Learning to design a minibinder for a Klebsiella cold shock domain protein

The target is a cold shock domain-containing protein from Klebsiella pneumoniae.

Target sequence: MKGTVKWFSQEKGYGFITAEGNQDYFFGVRDVIGAVLPATGSQVTFTPATGPKGPKAIEITILSQPEHTAPDNKIKCPHCARQIIPRLVTYKGESEKSLCPFCGGTIKDFTGTSI

Starting binder sequence: SYFYYYYNYLKDNLKMFEELAETFMAEGDANALRALLAGADELEEELKNAAKQFGGSKKLKKMIKKIKKLIKKVMKFLKKL

Predicted complex (target, then binder):
Amino acid sequence: MKGTVKWFSQEKGYGFITAEGNQDYFFGVRDVIGAVLPATGSQVTFTPATGPKGPKAIEITILSQPEHTAPDNKIKCPHCARQIIPRLVTYKGESEKSLCPFCGGTIKDFTGTSI
Amino acid sequence: SYFYYYYNYLKDNLKMFEELAETFMAEGDANALRALLAGADELEEELKNAAKQFGGSKKLKKMIKKIKKLIKKVMKFLKKL
Repeated sequence: MKGTVKWFSQEKGYGFITAEGNQDYFFGVRDVIGAVLPATGSQVTFTPATGPKGPKAIEITILSQPEHTAPDNKIKCPHCARQIIPRLVTYKGESEKSLCPFCGGTIKDFTGTSI
Repeated sequence: SYFYYYYNYLKDNLKMFEELAETFMAEGDANALRALLAGADELEEELKNAAKQFGGSKKLKKMIKKIKKLIKKVMKFLKKL
């Protein structure tokens, strides 16, 4: 099933997807497949599921990202303590990490490789 | 120290769900409210697990009451739509 991320907070680790027919689904970051995190406006595919209290999305795969991040995704940088929107670093269209735009410190490593 | 950061994380999530619920109710967005219920239920379960892990903290029990009240409020609102 295809949808658009209506809202997402990387800090809080959850968001909402709007699918065709104006149906909304709750999701958490743990249900996102791969190292890449969605943003508000991302196009995704997902498997609809029924939670005990309402609809949710699982097995979420990102089809496309918006050209820039949404303002509501600000976090506190653990390195410089500034309120920032993490910069996504990509390689050949795949996300590698996010970093602070002020100090350059790594916020999240998306490679999934344990050392 | 870990309890303090985790408690504040849960508290901030509860506040966000309360604010989203008020916004979606004001807009009459039933579909968004149904999705919100799914997230609120997961937060309730996380709060219950945290209360078990940290010895039944009164602060965590208060938050469980608040999220349960929010869920009931949203469900009642949806019945009226």

Every structure here is modelled, and every effect on binding is a computed judgment of the modelled interface, not a measurement.

Q: What happens when the starting binder receives T23->M and F24->W in helix 1?

A: The pair is predicted to be beneficial. F24 has no steady contact with the target, whereas the larger W24 reaches target K6 and F16. Position 23 stays out of contact either way. The indole's added reach is the likely explanation, though the substitutions are not tested separately. This variant becomes the incumbent, the best design so far and the base for further changes.

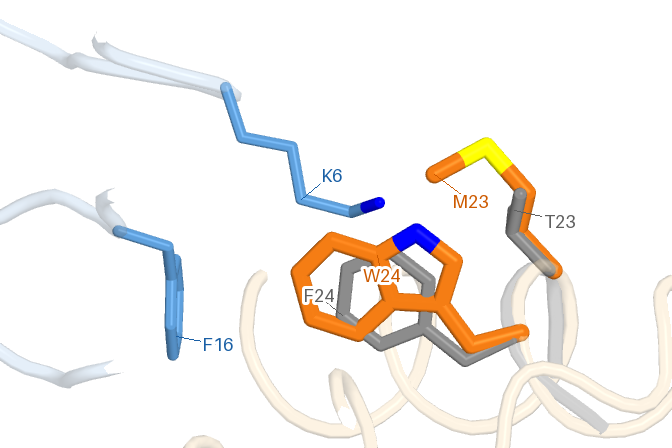
F24->W and T23->M with target K6 and F16, the old binder overlaid on the new pose, with old side chains gray, new ones orange and target residues blue. These views use one predicted model apiece and draw its polar contacts as dashes; the text counts only contacts that most of the models share.

Q: How does the binder fare with A38->S and E42->Q in helix 2?

A: It ranks lower, so the incumbent stays. S38 keeps alanine's contacts with target F26 and G54 and adds hydrogen bonds to the backbone of G54 and P55. Q42 still touches target F26 but, being uncharged, loses glutamate's salt bridges to target R30 and K56. That loss may outweigh the new hydrogen bonds.

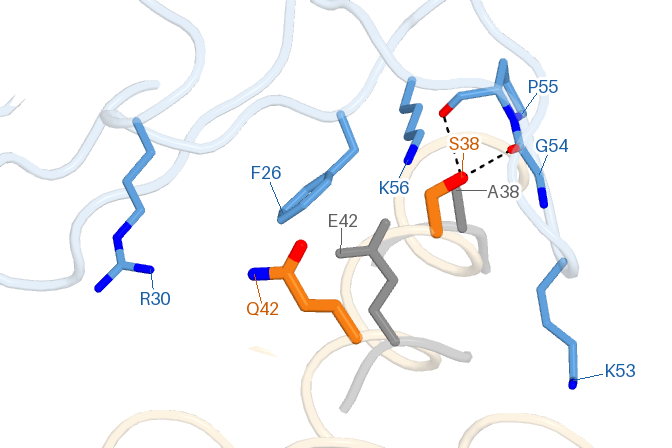
A38->S and E42->Q with target F26, R30, G54, P55 and K56.

Q: What do Y5->N and F17->Y in helix 1 do?

A: They are expected to hurt badly and are dropped. F17 lies against target Y14 and F26, while Y17 keeps only Y14, and the binder's pose shifts. The added hydroxyl may fit poorly between these rings. Position 5 has no steady target contact in either form, but its substitution could still contribute.

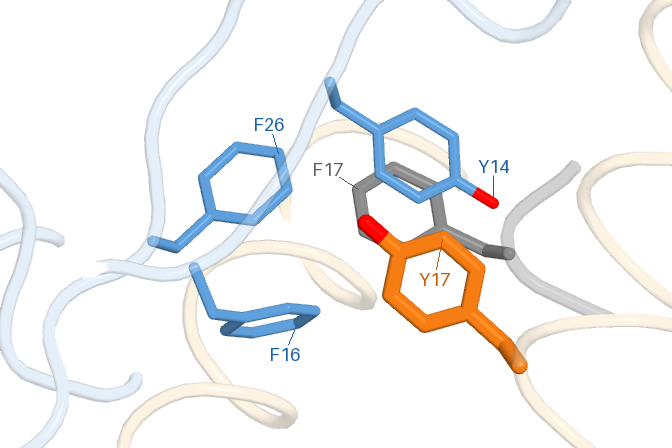
F17->Y with target Y14, F16 and F26.

Q: What is the effect of A32->L and A38->L in helix 2?

A: The variant ranks far lower and is rejected. In the incumbent, the backbone of A32 hydrogen-bonds to target D24, and A38 sits against target F26 and G54. With the leucines, the binder cannot be placed reliably. One or both sites may lack room for a larger side chain.

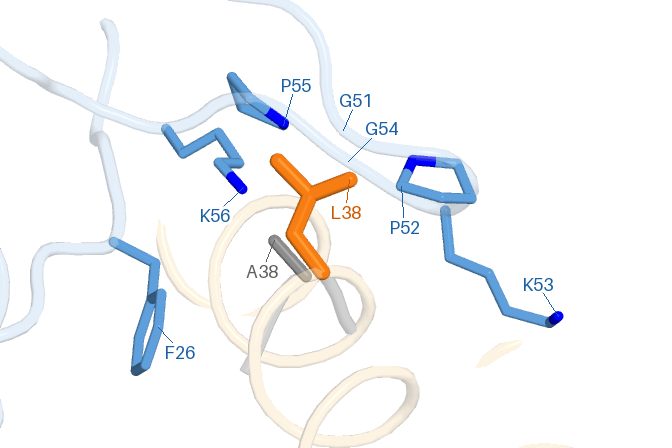
A38->L, overlaid on the incumbent's pose, with target F26, G54 and P55.

Q: How does L36->K in helix 2 affect the design?

A: It is predicted to be strongly deleterious, so leucine stays. L36 rests against target F16, and with lysine no dependable binding arrangement emerges. A charged group probably suits this hydrophobic contact poorly, since burying it means stripping away its water.

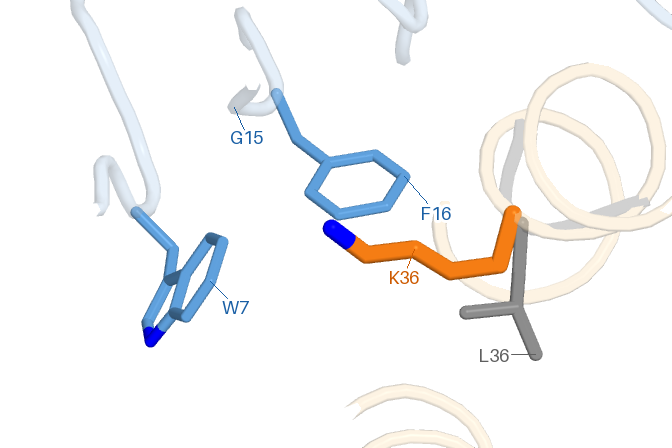
L36->K, overlaid on the incumbent's pose, with target W7 and F16.

Q: What follows from N31->K and E42->L in helix 2?

A: The design falls far below the incumbent and is discarded. N31 hydrogen-bonds to the backbone of target N22 and touches N22 and D24, while E42 meets target F26 and pairs with R30 and K56. The variant's position on the target is uncertain. Leucine cannot form those salt bridges and lysine may not reproduce the hydrogen bond, so either could be responsible.

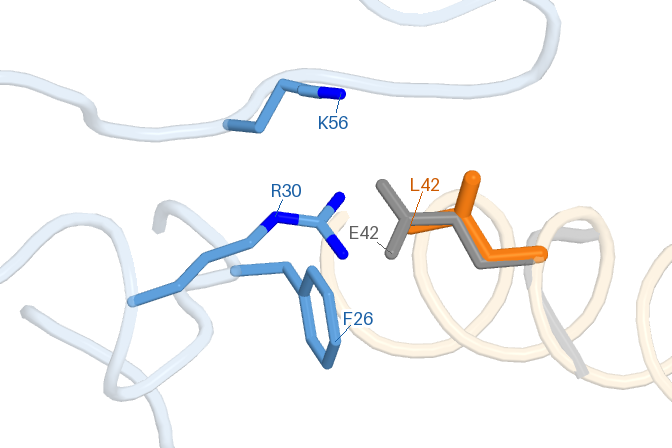
E42->L, overlaid on the incumbent's pose, with target F26, R30 and K56.

Q: How do L36->M and A38->H in helix 2 perform?

A: Together they are predicted to be very harmful, and neither is kept. The incumbent sets L36 against target F16 and A38 against target F26 and G54, but the variant has no trustworthy placement. Methionine preserves hydrophobic character, so crowding by the histidine ring is the more tempting explanation, although it is not isolated.

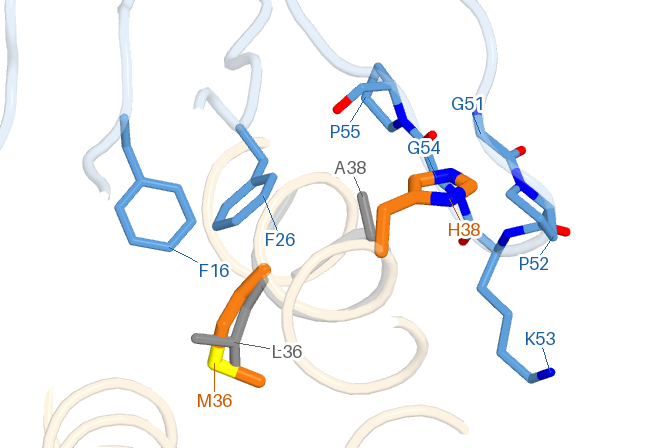
A38->H and L36->M, overlaid on the incumbent's pose, with target F16, F26 and G54.

Q: What do Y9->F and M16->Q in helix 1 do?

A: The variant ranks higher and becomes the incumbent. F9 gives up tyrosine's hydrogen bond to the backbone of target K12, but touches target K12 and K108. Q16, like methionine, lies against target W7 and K12, where its amide may suit the partly polar surroundings. Elsewhere, binder L43 gains target I115 and binder F17 loses target F26. This comparison cannot divide the credit between the substitutions.

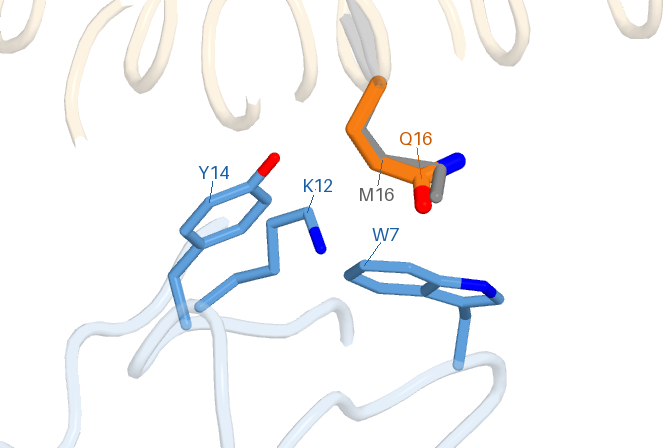
M16->Q with target W7, K12 and Y14, the old binder overlaid on the new pose.

Q: What is the effect of R34->H in helix 2?

A: It is predicted to be neutral, and the incumbent keeps arginine. Both side chains only graze target K53, G54 and P55, which may explain the tolerance. Elsewhere, binder F17 regains target F26, binder D41 reaches target P52, and binder L43 loses target I115, with no clear net effect.

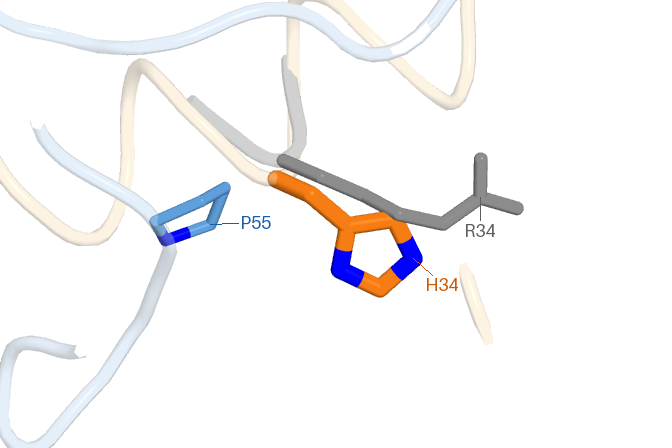
R34->H with target P55.

Q: How does the design respond to L20->F in helix 1?

A: The substitution is expected to help and is carried forward. Leucine and phenylalanine both contact target W7 and F16, so the gain probably comes from a broad, flat ring fitting these aromatic partners better. Binder D41 also gains target P52, while binder A38 and L43 lose target F26 and I115, respectively.

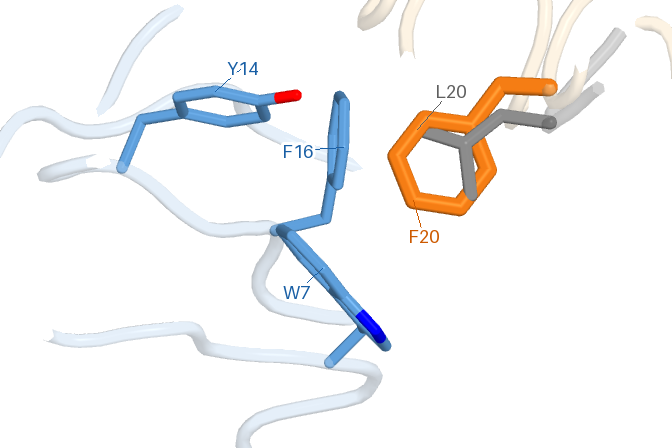
L20->F with target W7, Y14 and F16.

Q: What happens with Y2->W and Y5->F near the start of helix 1?

A: The variant ranks much lower and is set aside. Neither tyrosine contacts the target steadily, yet replacing both leaves the binder without a reliable modelled position. The contacts do not explain this result.

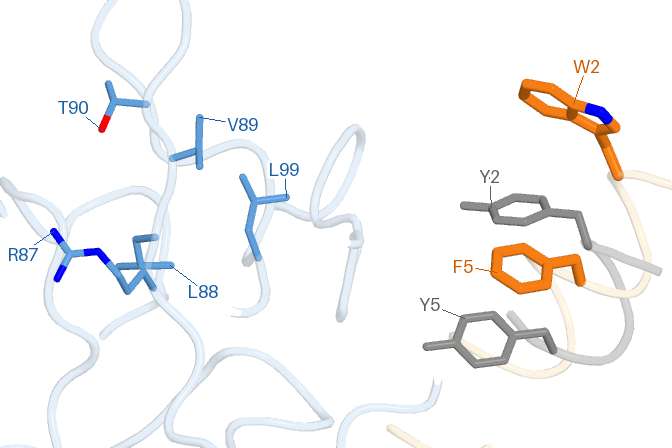
Y5->F and Y2->W with target R87, L88, V89, T90 and L99.

Q: What about N49->R in helix 2 with I64->V in helix 3?

A: This pair is predicted to be highly deleterious, so the incumbent stands. Neither position has a steady target contact before or after. Binder Y6, Q16 and F17 even gain contacts with target G112, Y14 and F26, respectively. These changes do not account for the drop, and an effect on the binder's own fold is only a possibility.

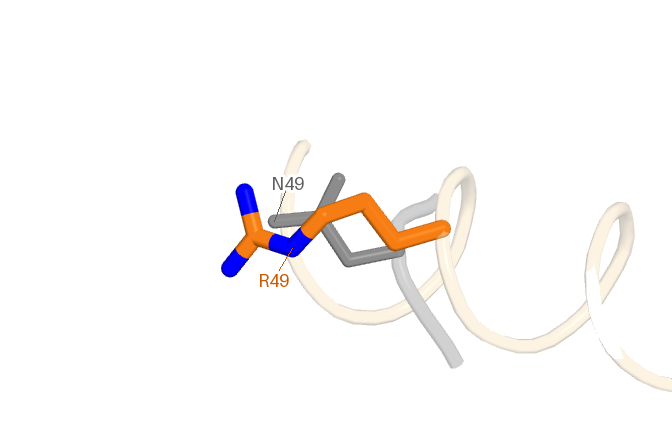
N49->R, with no target residue close enough to be drawn.

Q: What does Q16->M, restoring the original helix 1 residue, do?

A: It ranks lower, so glutamine stays. Both side chains touch target W7 and K12, but this single substitution shows that the predictions prefer glutamine in the incumbent. A polar tip may be more comfortable beside the charged end of target K12.

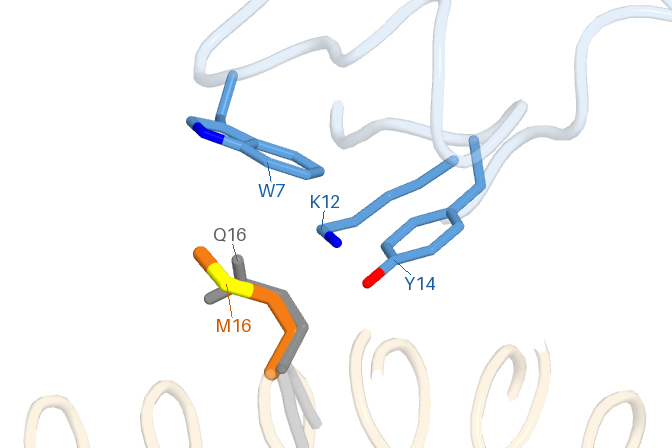
Q16->M with target W7, K12 and Y14.

Q: How do A40->M in helix 2 and K73->R in helix 3 fare?

A: They are predicted to be harmless but offer no clear gain, and are not adopted. Neither site engages the target steadily in either form, which fits the unchanged standing. Binder A38 regains target F26 without evident benefit.

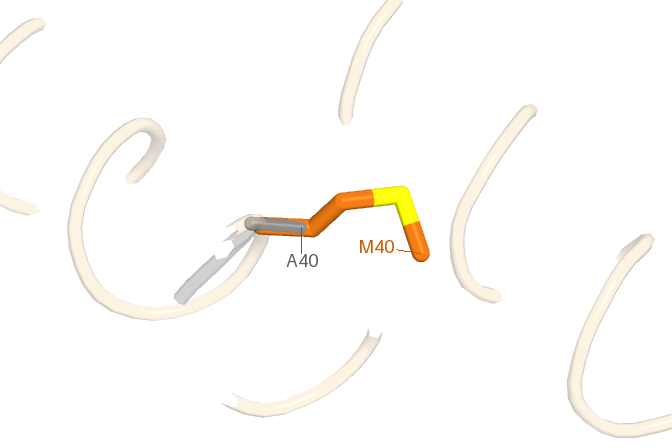
A40->M, with no target residue near enough to be drawn.

Q: What comes of D29->F in the loop before helix 2, together with N31->R in that helix?

A: The variant ranks far below the incumbent and is dropped. D29 forms a salt bridge with target K6, despite lying near the like-charged target D24. N31 hydrogen-bonds to the backbone of target N22 and touches N22 and Q23. With both replaced, the binder's placement is unreliable, perhaps because these bulkier residues cannot maintain the short polar links.

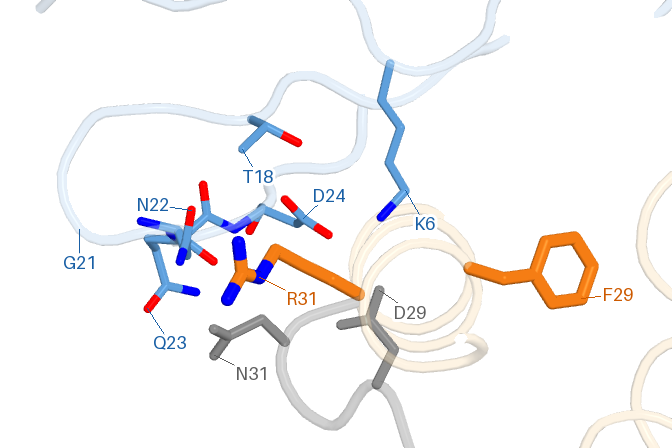
N31->R and D29->F, overlaid on the incumbent's pose, with target K6, N22, Q23 and D24.

Q: What is the effect of W24->L in helix 1 and E42->A in helix 2?

A: They are expected to hurt severely, and both are rejected. W24 covers target K6 and F16, while E42 touches target F26 and pairs with K56. The variant yields no convincing arrangement on the target. Leucine has less reach and alanine has no charge, so either or both could matter.

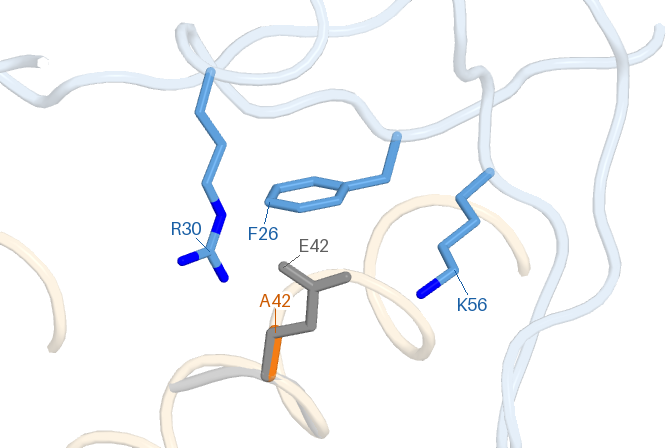
E42->A, overlaid on the incumbent's pose, with target F26, R30 and K56.

Q: How does the binder do with F20->I in helix 1 and A35->I in helix 2?

A: It ranks far lower, leaving the incumbent in place. F20 contacts target W7 and F16, and A35 nestles against target F16, D24 and Y25. With the isoleucines, the model cannot settle where the binder sits. Position 20 loses its ring, and position 35 may become crowded.

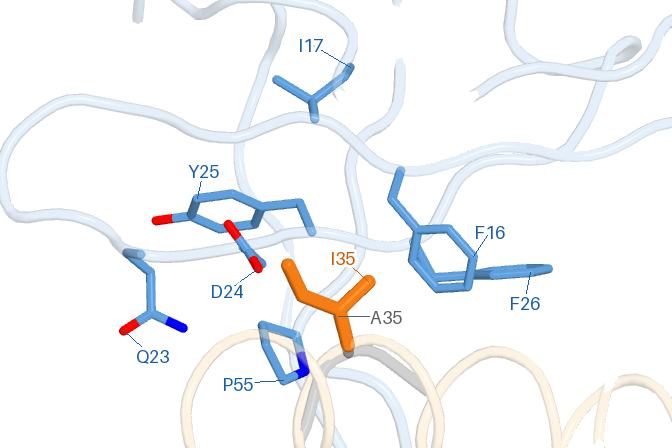
A35->I, overlaid on the incumbent's pose, with target F16, D24, Y25 and F26.

Q: What does F20->I do on its own?

A: It is predicted to be very harmful, so phenylalanine stays. I20 keeps target W7 but loses target F16, whereas leucine and phenylalanine reach both. Isoleucine branches close to the backbone and may have the wrong shape to span them. Since this substitution alone causes a large drop, the preceding variant says little about A35->I.

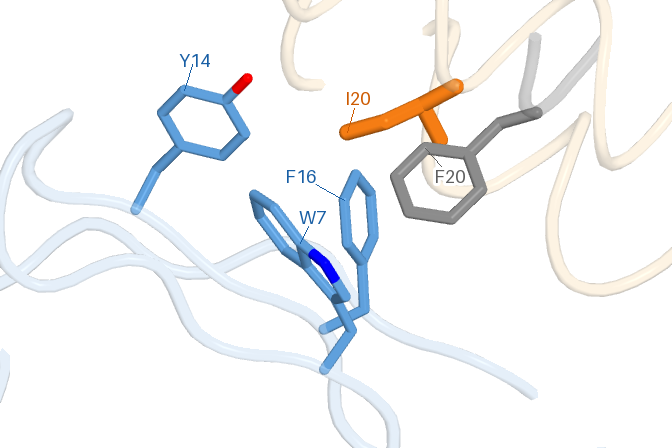
F20->I with target W7, Y14 and F16.

Q: What happens with Y2->I in helix 1 and A32->R in helix 2?

A: The variant ranks much lower and is not kept. Position 2 remains without steady target contact. R32 retains the backbone hydrogen bond to target D24 and also leans against that residue, but the pose shifts. Binder W24 and D29 both lose target K6, and binder N31 no longer rests against target N22. The long arginine may displace this edge of the interface, though Y2->I could contribute.

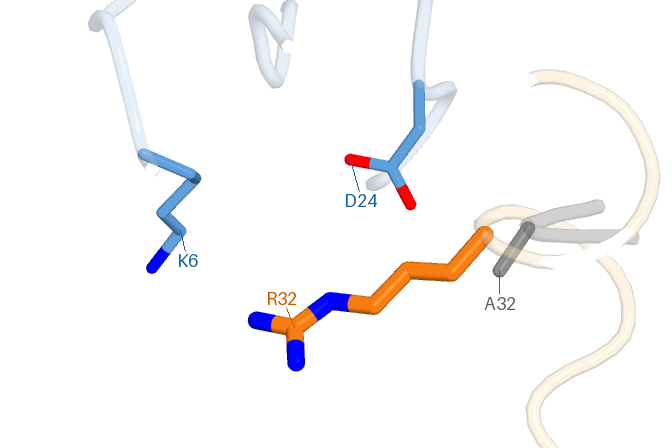
A32->R with target K6 and D24.

The best design overall is the incumbent established by L20->F, which also carries Y9->F, M16->Q, T23->M and F24->W. It ranks far higher than the starting binder, and its interface is predicted with confidence.

Final binder sequence: SYFYYYYNFLKDNLKQFEEFAEMWMAEGDANALRALLAGADELEEELKNAAKQFGGSKKLKKMIKKIKKLIKKVMKFLKKL

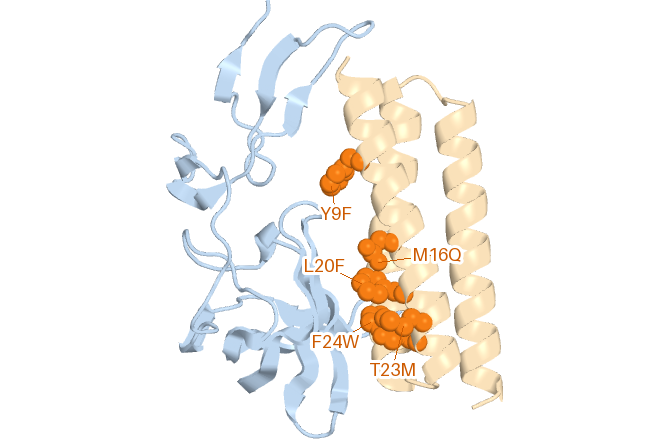
The whole final complex, with the target pale blue, the binder pale orange and side chains that differ from the start as orange spheres.

The predictions favor a binder that covers the target's exposed aromatic residues with well-fitted hydrophobic side chains. Binder F20 spans target W7 and F16, binder W24 and L36 also meet target F16, and binder F17 meets target Y14. Beside target K12, the favored design has F9 and a polar Q16. Single substitutions support phenylalanine over leucine or isoleucine at binder position 20, glutamine over methionine at 16, and leucine over lysine at 36.

Around that patch, the predictions favor keeping polar partners: binder D29 for target K6, N31 for the target N22 backbone, D41 for target K53, and E42 for target K56. Small residues appear suited to binder positions 32, 35 and 38, where helix 2 runs close to the target. This advice is less certain, because D41 is never varied and the others change only in pairs.

The changes to avoid are charge or isoleucine's shape at the tested contacts with target F16, and probably added bulk at the alanine sites or loss of the salt bridges. Binder positions 34, 40 and 73 tolerate the substitutions tried, but lacking a steady target contact does not by itself make a position safe to change.